Tuning an antibody Fv against a flagellar FlbD family protein

The target was a flagellar FlbD family protein from Eubacteriales.

Target sequence: MVDFEIRKGEDFMIRVTGMDKKRFMLNADHIEKIEEMPETIITLTNGKKYIVLESIEDVRNSVLEYKHKIFTYDI

Starting Fv, numbered sequentially along each chain: VH: EVQLVQSGAEVKKPGSSVKVSCKASGYTFTSHEMHWVRQAPGQGLEWIGEIYPLSGKANYNQKFKDRATLTVDKSTSTAYMELSSLRSEDTAVYYCARMTSYYSPLFGLDIWGQGTLVTVSS VL: DIQMTQSPSSVSASVGDRVTITCKASQGIGNNLAWYQQKPGKSPKLLIYAGGILQSGVPSRFSDSGSGTDFTLTISSLQPEDFATYFCQQGYTFELTFGGGTKVEIK

Computed backbone of the complex, before any changes:
Amino acid sequence: MVDFEIRKGEDFMIRVTGMDKKRFMLNADHIEKIEEMPETIITLTNGKKYIVLESIEDVRNSVLEYKHKIFTYDI
Amino acid sequence: EVQLVQSGAEVKKPGSSVKVSCKASGYTFTSHEMHWVRQAPGQGLEWIGEIYPLSGKANYNQKFKDRATLTVDKSTSTAYMELSSLRSEDTAVYYCARMTSYYSPLFGLDIWGQGTLVTVSS
Amino acid sequence: DIQMTQSPSSVSASVGDRVTITCKASQGIGNNLAWYQQKPGKSPKLLIYAGGILQSGVPSRFSDSGSGTDFTLTISSLQPEDFATYFCQQGYTFELTFGGGTKVEIK
Repeated sequence: MVDFEIRKGEDFMIRVTGMDKKRFMLNADHIEKIEEMPETIITLTNGKKYIVLESIEDVRNSVLEYKHKIFTYDI
Repeated sequence: EVQLVQSGAEVKKPGSSVKVSCKASGYTFTSHEMHWVRQAPGQGLEWIGEIYPLSGKANYNQKFKDRATLTVDKSTSTAYMELSSLRSEDTAVYYCARMTSYYSPLFGLDIWGQGTLVTVSS
Repeated sequence: DIQMTQSPSSVSASVGDRVTITCKASQGIGNNLAWYQQKPGKSPKLLIYAGGILQSGVPSRFSDSGSGTDFTLTISSLQPEDFATYFCQQGYTFELTFGGGTKVEIK
């Protein structure tokens, strides 16, 4: 049986695109804030910052869509 | 039941524009990027660009940046690709294709439209 | 741009044959490669996600291997429905690029 904690950590990732045009997965559980100044800046709880090509609206939607899937799956 | 249905074939004159529609159904339109890819007769696949349906933000292949425009109508779950200043070499089948969702670790164009033939005749 | 070089451009094979198709990236792309099948007059169909994950409904005779720059699609025992053109595609950058295609034909 797969450990619930391990599976949960693996599943809370969102896809973003850096200023170098490269795609990567970001752990959404560690996002502290998202700003648009005018580029979208994601600040993690450890203080790391990422400038991404996605709009703040698109990043927020990615996080919400994931949380919605988890919530509806459990219910 | 997930599908992308594109507008019909078009014959255009050089110098004109074409606008191809792609209606999505069976999934949450704003949860997936929409991509546009073309294929000239007997040729390979060429990426035109992508659009984020929620924000309307688009990114383009540099080759098409000055001539292509990607838009969406969220209320009808429809994506559009417009290509201006058409030339004979723009004769191709144009596809819309859905990318896997933003939270998926799997990356690929998992649903494709049926294609729209655009013929640019001299 | 990341160029994807696909070989061979065509292969003649019989039902039951093992077929291999290679794809080489101009720079390292990790496992960010996908494979597509296209039959004449039809849209491409996703076969394999990056990292060797089969799309739902794709038979287990399809597999891939490789990482970095060199990738291989293998059809372990060719079936009549597998005669098609195959494309690789990198998704490491948002600017997607495709290989030139490999046509698998009946011998």

All structures and binding effects described here came from computation rather than measurement.

The first step was heavy-chain F107R, in CDR-H3, where Phe107 lay against target Arg15 and Arg23. In silico, the mutation lowered affinity for the target. Arg107 could not be placed reliably, so its contacts were unknown, although repulsion from the target arginines was a plausible cause. The starting design remained the running best.

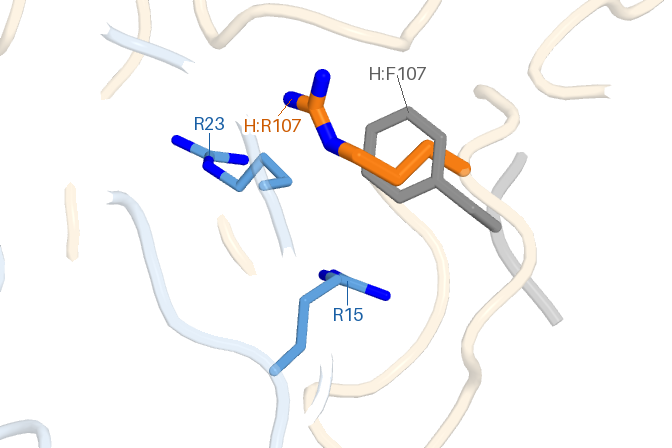
Heavy-chain F107R beside target Arg15 and Arg23, with the old side chain gray, the new one orange and target residues blue. Dashes in these pictures mark polar contacts in a single prediction; only those that persist from model to model count as bonds in the text.

Step two was light-chain F94L, in CDR-L3. Phe94 rested on target Thr17, Lys21 and Leu53, and its backbone hydrogen-bonded to that of Lys21. Given F94L, the model expected greatly improved binding, and the variant became the running best. Leu94 kept only the Lys21 interactions, but its backbone and that of light-chain Gly91 now bonded to target Arg23. The smaller side chain may have let the loop settle around this arginine, outweighing the loss of salt bridges from heavy-chain Glu33 to Arg23 and from light-chain Glu95 to Lys21.

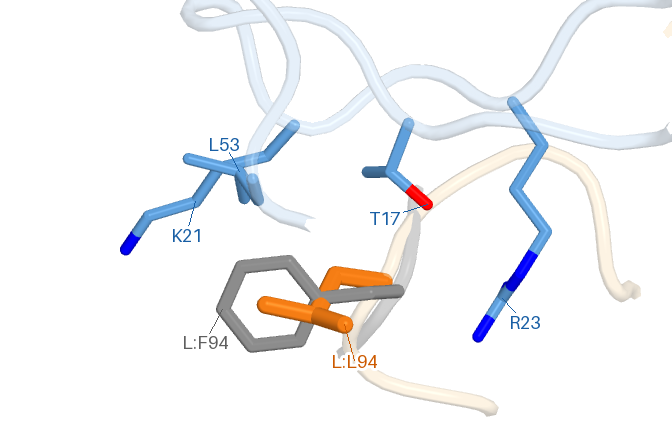
Light-chain F94L with target Thr17, Lys21, Arg23 and Leu53.

Step three, light-chain L94I, exchanged the leucine touching target Lys21 and Arg23 for its isomer. This was expected to weaken the complex, so leucine stayed. Ile94 held on to Lys21 and reached target Thr17, but lacked the backbone bond to Arg23. Branching close to the main chain probably disfavored the loop shape that this bond required.

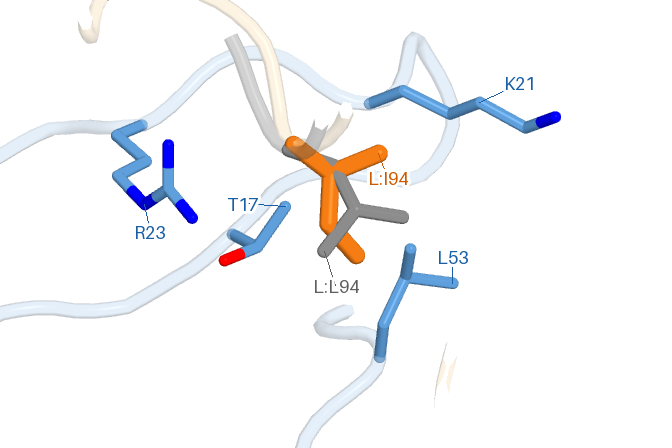
Light-chain L94I with target Thr17, Lys21, Arg23 and Leu53.

Step four paired heavy-chain K57V with light-chain T93Y. Lys57, in CDR-H2, hydrogen-bonded to the backbone of target Leu53, while the Thr93 backbone bonded to target Arg23. The variant's predicted affinity seemed about the same as that of the running best, and neither mutation was kept. Val57 only grazed the target, whereas Tyr93 preserved the Arg23 bond and leaned on target Lys22. Either both changes mattered little or their effects cancelled.

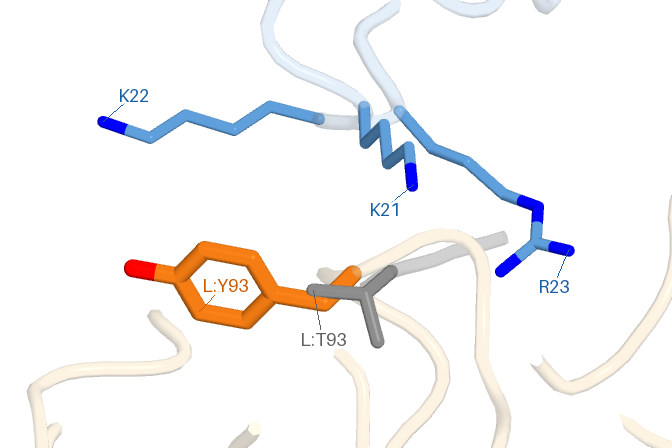
Light-chain T93Y with target Lys21, Lys22 and Arg23.

Step five combined heavy-chain S101P with light-chain L54V. The Ser101 backbone, in CDR-H3, bonded to target Arg15, and Leu54, in CDR-L2, had no lasting target contact. The variant was modelled as a stronger binder and became the running best. Pro101 retained the bond, and Val54 remained unengaged. Heavy-chain Thr100 gained a side-chain bond to Arg15, heavy-chain Phe107 reached target Met25, and light-chain Tyr49 met target Val2. Proline may have stiffened CDR-H3 in a useful shape, but neither mutation was tested alone.

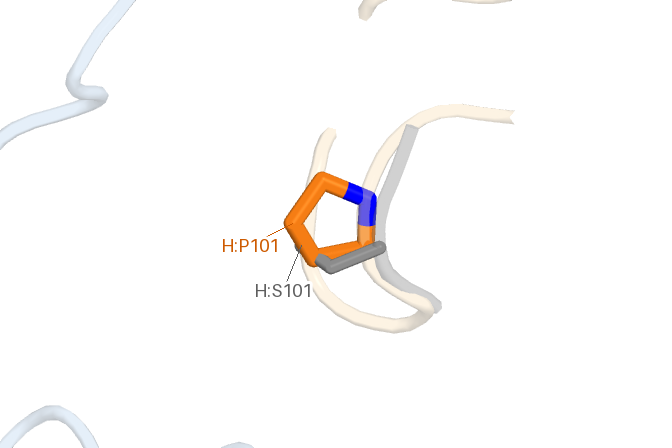
Heavy-chain S101P, with no target residue near enough to be drawn.

Step six was heavy-chain S55L, in CDR-H2, where the serine hydrogen-bonded to Asp58 on a target helix. Introducing it sharply decreased computed affinity, and it was dropped. Leu55 lay against target Glu57 instead, and contacts from heavy-chain Phe107 to target Met25 and from the light chain to target Val2 disappeared. A greasy side chain was probably a poor substitute for a hydroxyl on this acidic surface.

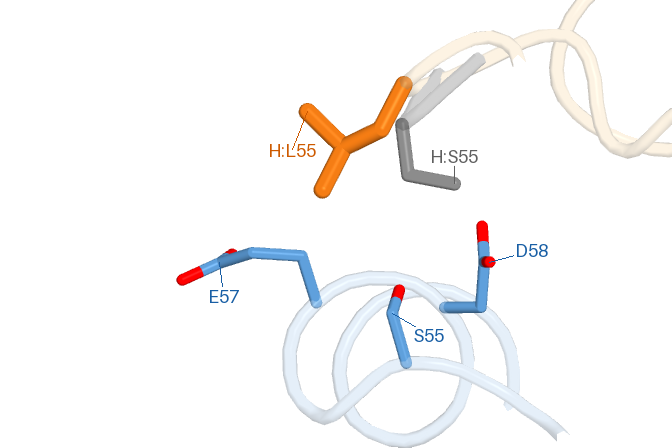
Heavy-chain S55L with target Ser55, Glu57 and Asp58.

Step seven, light-chain T93I, replaced the threonine whose backbone bonded to target Arg23. In silico, affinity fell, so threonine stayed. Ile93 lay along target Lys21 and Lys22, but its backbone and that of light-chain Gly91 no longer held Arg23. Among other shifts, heavy-chain Glu33 switched from target Arg15 to Arg23, and heavy-chain Tyr52 also bonded to Arg23. These new partners apparently did not make up for the loosened grip of the CDR-L3 backbone.

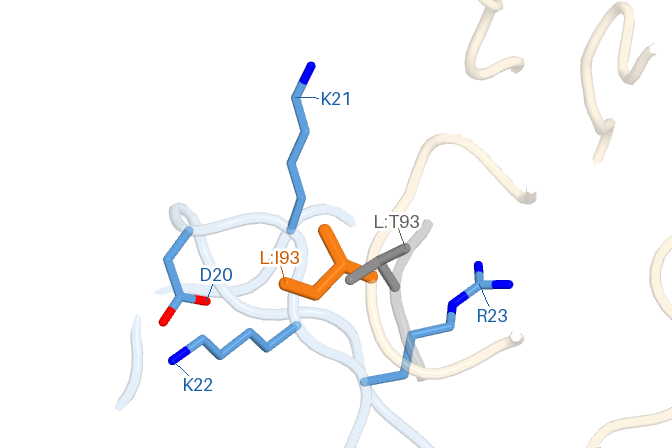
Light-chain T93I with target Asp20, Lys21, Lys22 and Arg23.

Step eight joined light-chain I53V and T93G. Ile53, in CDR-L2, brushed target Val2, and Thr93 made its backbone bond to target Arg23. Given both mutations, the model expected essentially unaltered binding, and the running best stood. Val53 had no stable contact, and interactions elsewhere with target Arg15, Met25 and Val2 lapsed, but Gly93 kept the Arg23 bond. Together with the tyrosine and isoleucine variants, this suggested that position 93 contributed mainly through its backbone.

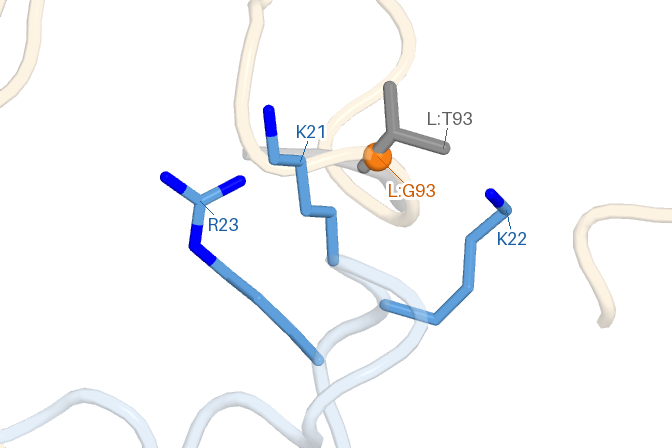
Light-chain T93G with target Lys21, Lys22 and Arg23.

Step nine, heavy-chain F107Y, added a hydroxyl to the ring lying against target Arg15, Arg23 and Met25. It was expected to leave the complex about as stable as before and was not adopted. Tyr107 still touched the arginines but not Met25, and contacts elsewhere with target Val2 and Phe4 were lost. Those contacts appeared to count for little.

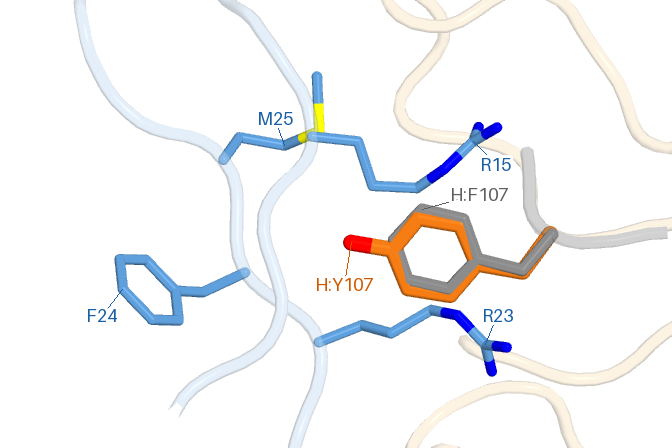
Heavy-chain F107Y with target Arg15, Arg23, Phe24 and Met25.

Step ten, heavy-chain F107V, removed that same ring from beside target Arg15, Arg23 and Met25. Compared with the running best, the variant had higher predicted affinity, and it was carried forward. Val107 touched only Arg23, while the backbone of neighboring heavy-chain Leu106 gained a hydrogen bond to Arg15. A compact, uncharged side chain probably left room for CDR-H3 to close around Arg15.

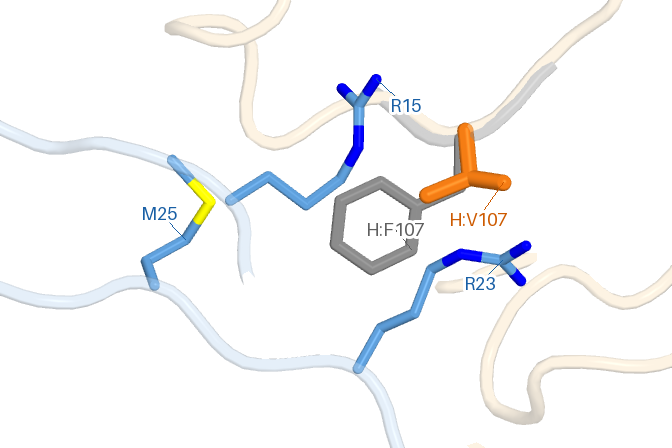
Heavy-chain F107V with target Arg15, Arg23 and Met25.

Step eleven was heavy-chain T100A. Thr100 bonded to target Arg15 through both its backbone and its hydroxyl. As a variant of the running best, T100A was a weaker binder in the model and was set aside. Ala100 kept only the backbone bond. The missing hydroxyl was the likely cost, which a new backbone bond from heavy-chain Ser55 to target Asp58 did not offset.

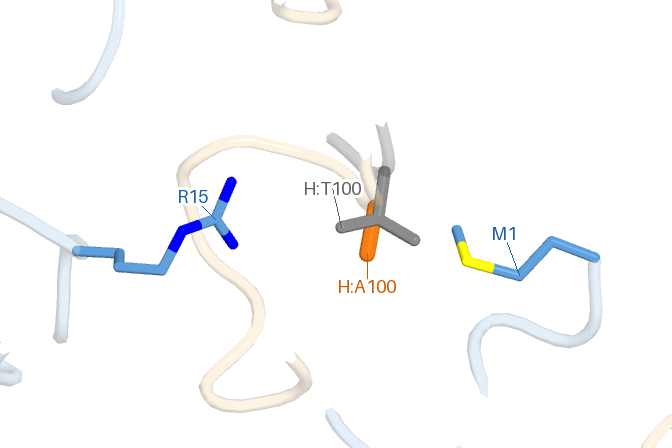
Heavy-chain T100A with target Met1 and Arg15.

Step twelve, heavy-chain S55Y, returned to the serine that bonded to target Asp58. Introducing tyrosine greatly decreased predicted affinity, and serine was retained. Tyr55 rested on target Glu57 without bonding to Asp58, and heavy-chain Glu33 lost its salt bridge to target Arg15. A hydroxyl at the end of a long ring apparently could not stand in for one close to the backbone.

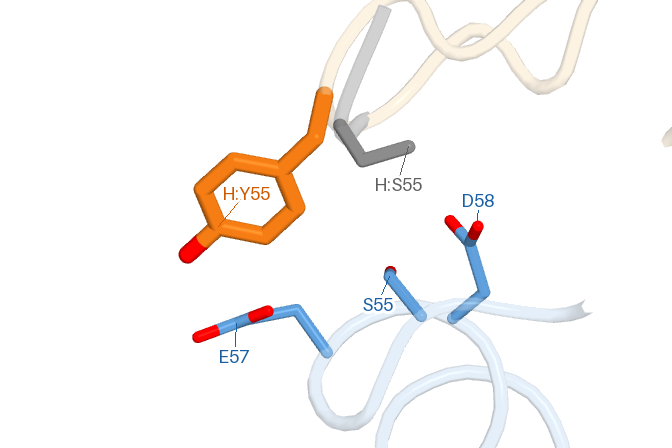
Heavy-chain S55Y with target Ser55, Glu57 and Asp58.

Step thirteen was light-chain G91K, at a CDR-L3 glycine whose backbone bonded to target Arg23. In silico, it lowered affinity by a wide margin and was rejected. Lys91 scarcely reached Arg23, and light-chain Thr93 and Leu94 also lost their backbone bonds to it. Added bulk, positive charge or the loss of glycine's flexibility could each have disrupted this cradle.

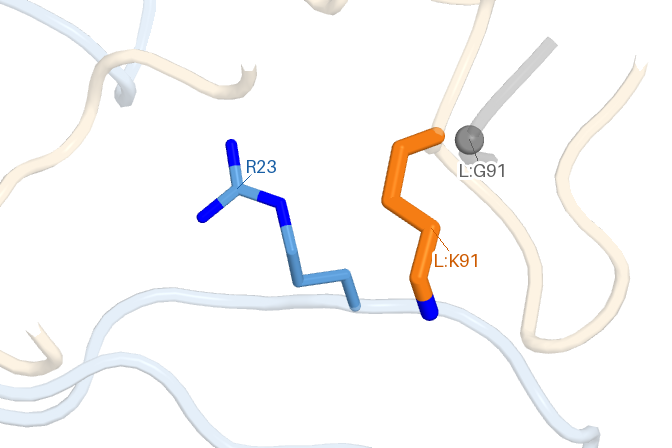
Light-chain G91K with target Arg23.

Step fourteen was heavy-chain P105H, in CDR-H3, where proline sat against target Met25. Given this mutation, the model expected binding to be largely unaltered, and proline stayed. His105 sat against the same methionine, suggesting that either ring could supply this contact.

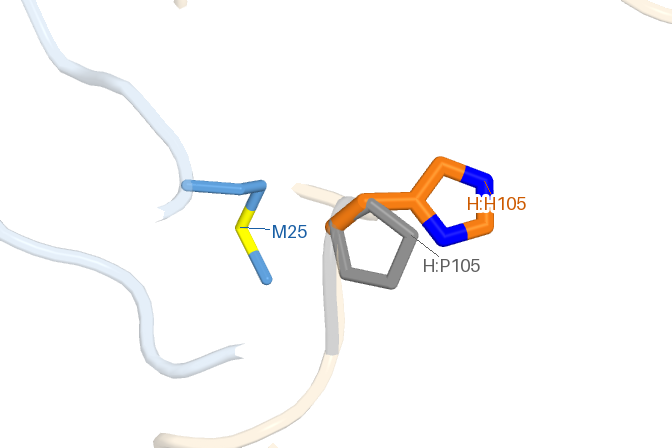
Heavy-chain P105H with target Met25.

Step fifteen combined heavy-chain Y102W with light-chain Y92D. Tyr102 touched target Ser62 and paired backbone to backbone with target Arg15, while Tyr92 touched target Lys22 and paired likewise with target Arg23. Together the mutations were expected to weaken the complex, and neither was kept. The backbone pairings survived. Trp102 added contacts with target Ile14 and Glu65 and a bond to the Ser62 backbone, and Asp92 formed a salt bridge with Lys22. Despite further gains, heavy-chain Thr30, Glu33 and Tyr103 lost interactions with target Asn61, Arg15 and Glu65, respectively. That disturbance may have explained the result, but it could not be assigned to either mutation.

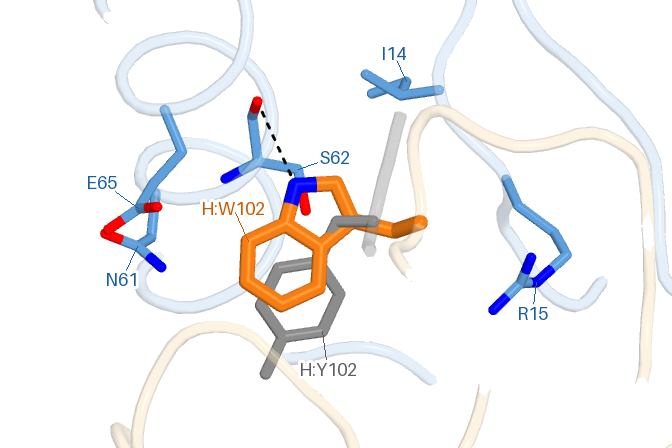
Heavy-chain Y102W with target Ile14, Arg15, Asn61, Ser62 and Glu65.

Step sixteen paired heavy-chain S55R with light-chain L94Y. Ser55 bonded to target Asp58, and Leu94 engaged target Lys21 and Arg23. The variant's computed affinity was far below that of the running best, which stood. Arg55 formed salt bridges with target Glu36 and Glu57 but gave up Asp58. Tyr94 made the same contacts as the original phenylalanine, without the Arg23 bond, and heavy-chain Glu33 traded target Arg15 for Arg23, coming close to the like charge of target Glu54. Both mutated positions lost bonds that earlier steps had favored, so either could have been responsible.

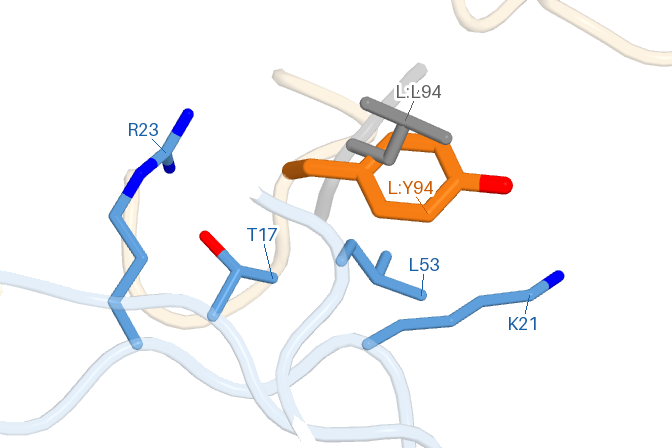
Light-chain L94Y with target Thr17, Lys21, Arg23 and Leu53.

Step seventeen joined heavy-chain E50T and M99D. Glu50, in CDR-H2, formed a salt bridge with target Arg23, while Met99, in CDR-H3, only skimmed target Arg15 and Arg23. Introducing the pair decreased modelled affinity, and it was not carried forward. Thr50 had no lasting target contact. Asp99 formed a salt bridge with Arg15, but the backbones of heavy-chain Thr100 and Pro101 released that arginine. The new charge pair probably did not repay these losses, although the mutations were not separated.

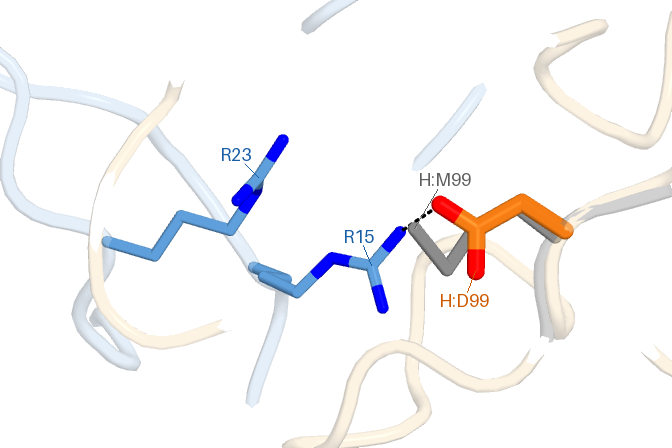
Heavy-chain M99D with target Arg15 and Arg23.

The best design overall came from step ten and was predicted to bind far better than the start. It carried heavy-chain S101P and F107V, together with light-chain L54V and F94L.

Final sequence: VH: EVQLVQSGAEVKKPGSSVKVSCKASGYTFTSHEMHWVRQAPGQGLEWIGEIYPLSGKANYNQKFKDRATLTVDKSTSTAYMELSSLRSEDTAVYYCARMTPYYSPLVGLDIWGQGTLVTVSS VL: DIQMTQSPSSVSASVGDRVTITCKASQGIGNNLAWYQQKPGKSPKLLIYAGGIVQSGVPSRFSDSGSGTDFTLTISSLQPEDFATYFCQQGYTLELTFGGGTKVEIK

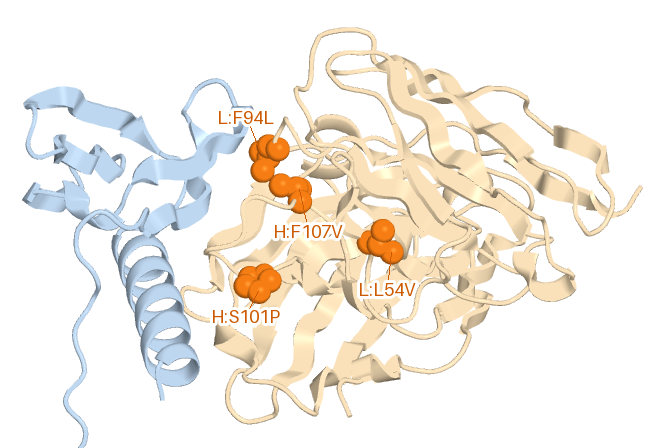
The whole final complex, with the target pale blue, the binder pale orange and side chains that differ from the start as orange spheres.

Taken together, the predictions favored a binder that surrounded target Arg15 and Arg23 with backbone hydrogen bonds, from CDR-H3 and CDR-L3 respectively, supported by acidic heavy-chain Glu33 and Glu50. In CDR-H3 they favored the hydroxyl of Thr100, a small hydrophobic residue at 107 and possibly proline at 101. In CDR-L3 they favored glycine at 91 and leucine at 94, while position 93 appeared tolerant as long as its backbone still reached Arg23. Against the helical part of the target, they strongly favored a short hydrogen-bonding serine at heavy-chain 55, facing target Asp58, with heavy-chain Tyr52, Leu54, Tyr102 and Tyr103 supplying packing.

The predictions disfavored bulky residues at heavy-chain 55, positive side chains at heavy-chain 107 or light-chain 91, isoleucine at light-chain 93 or 94, and an aromatic ring at light-chain 94. Extra packing or a new salt bridge was generally a poor trade in the model when it displaced the hydrogen bonds to target Arg15, Arg23 or Asp58.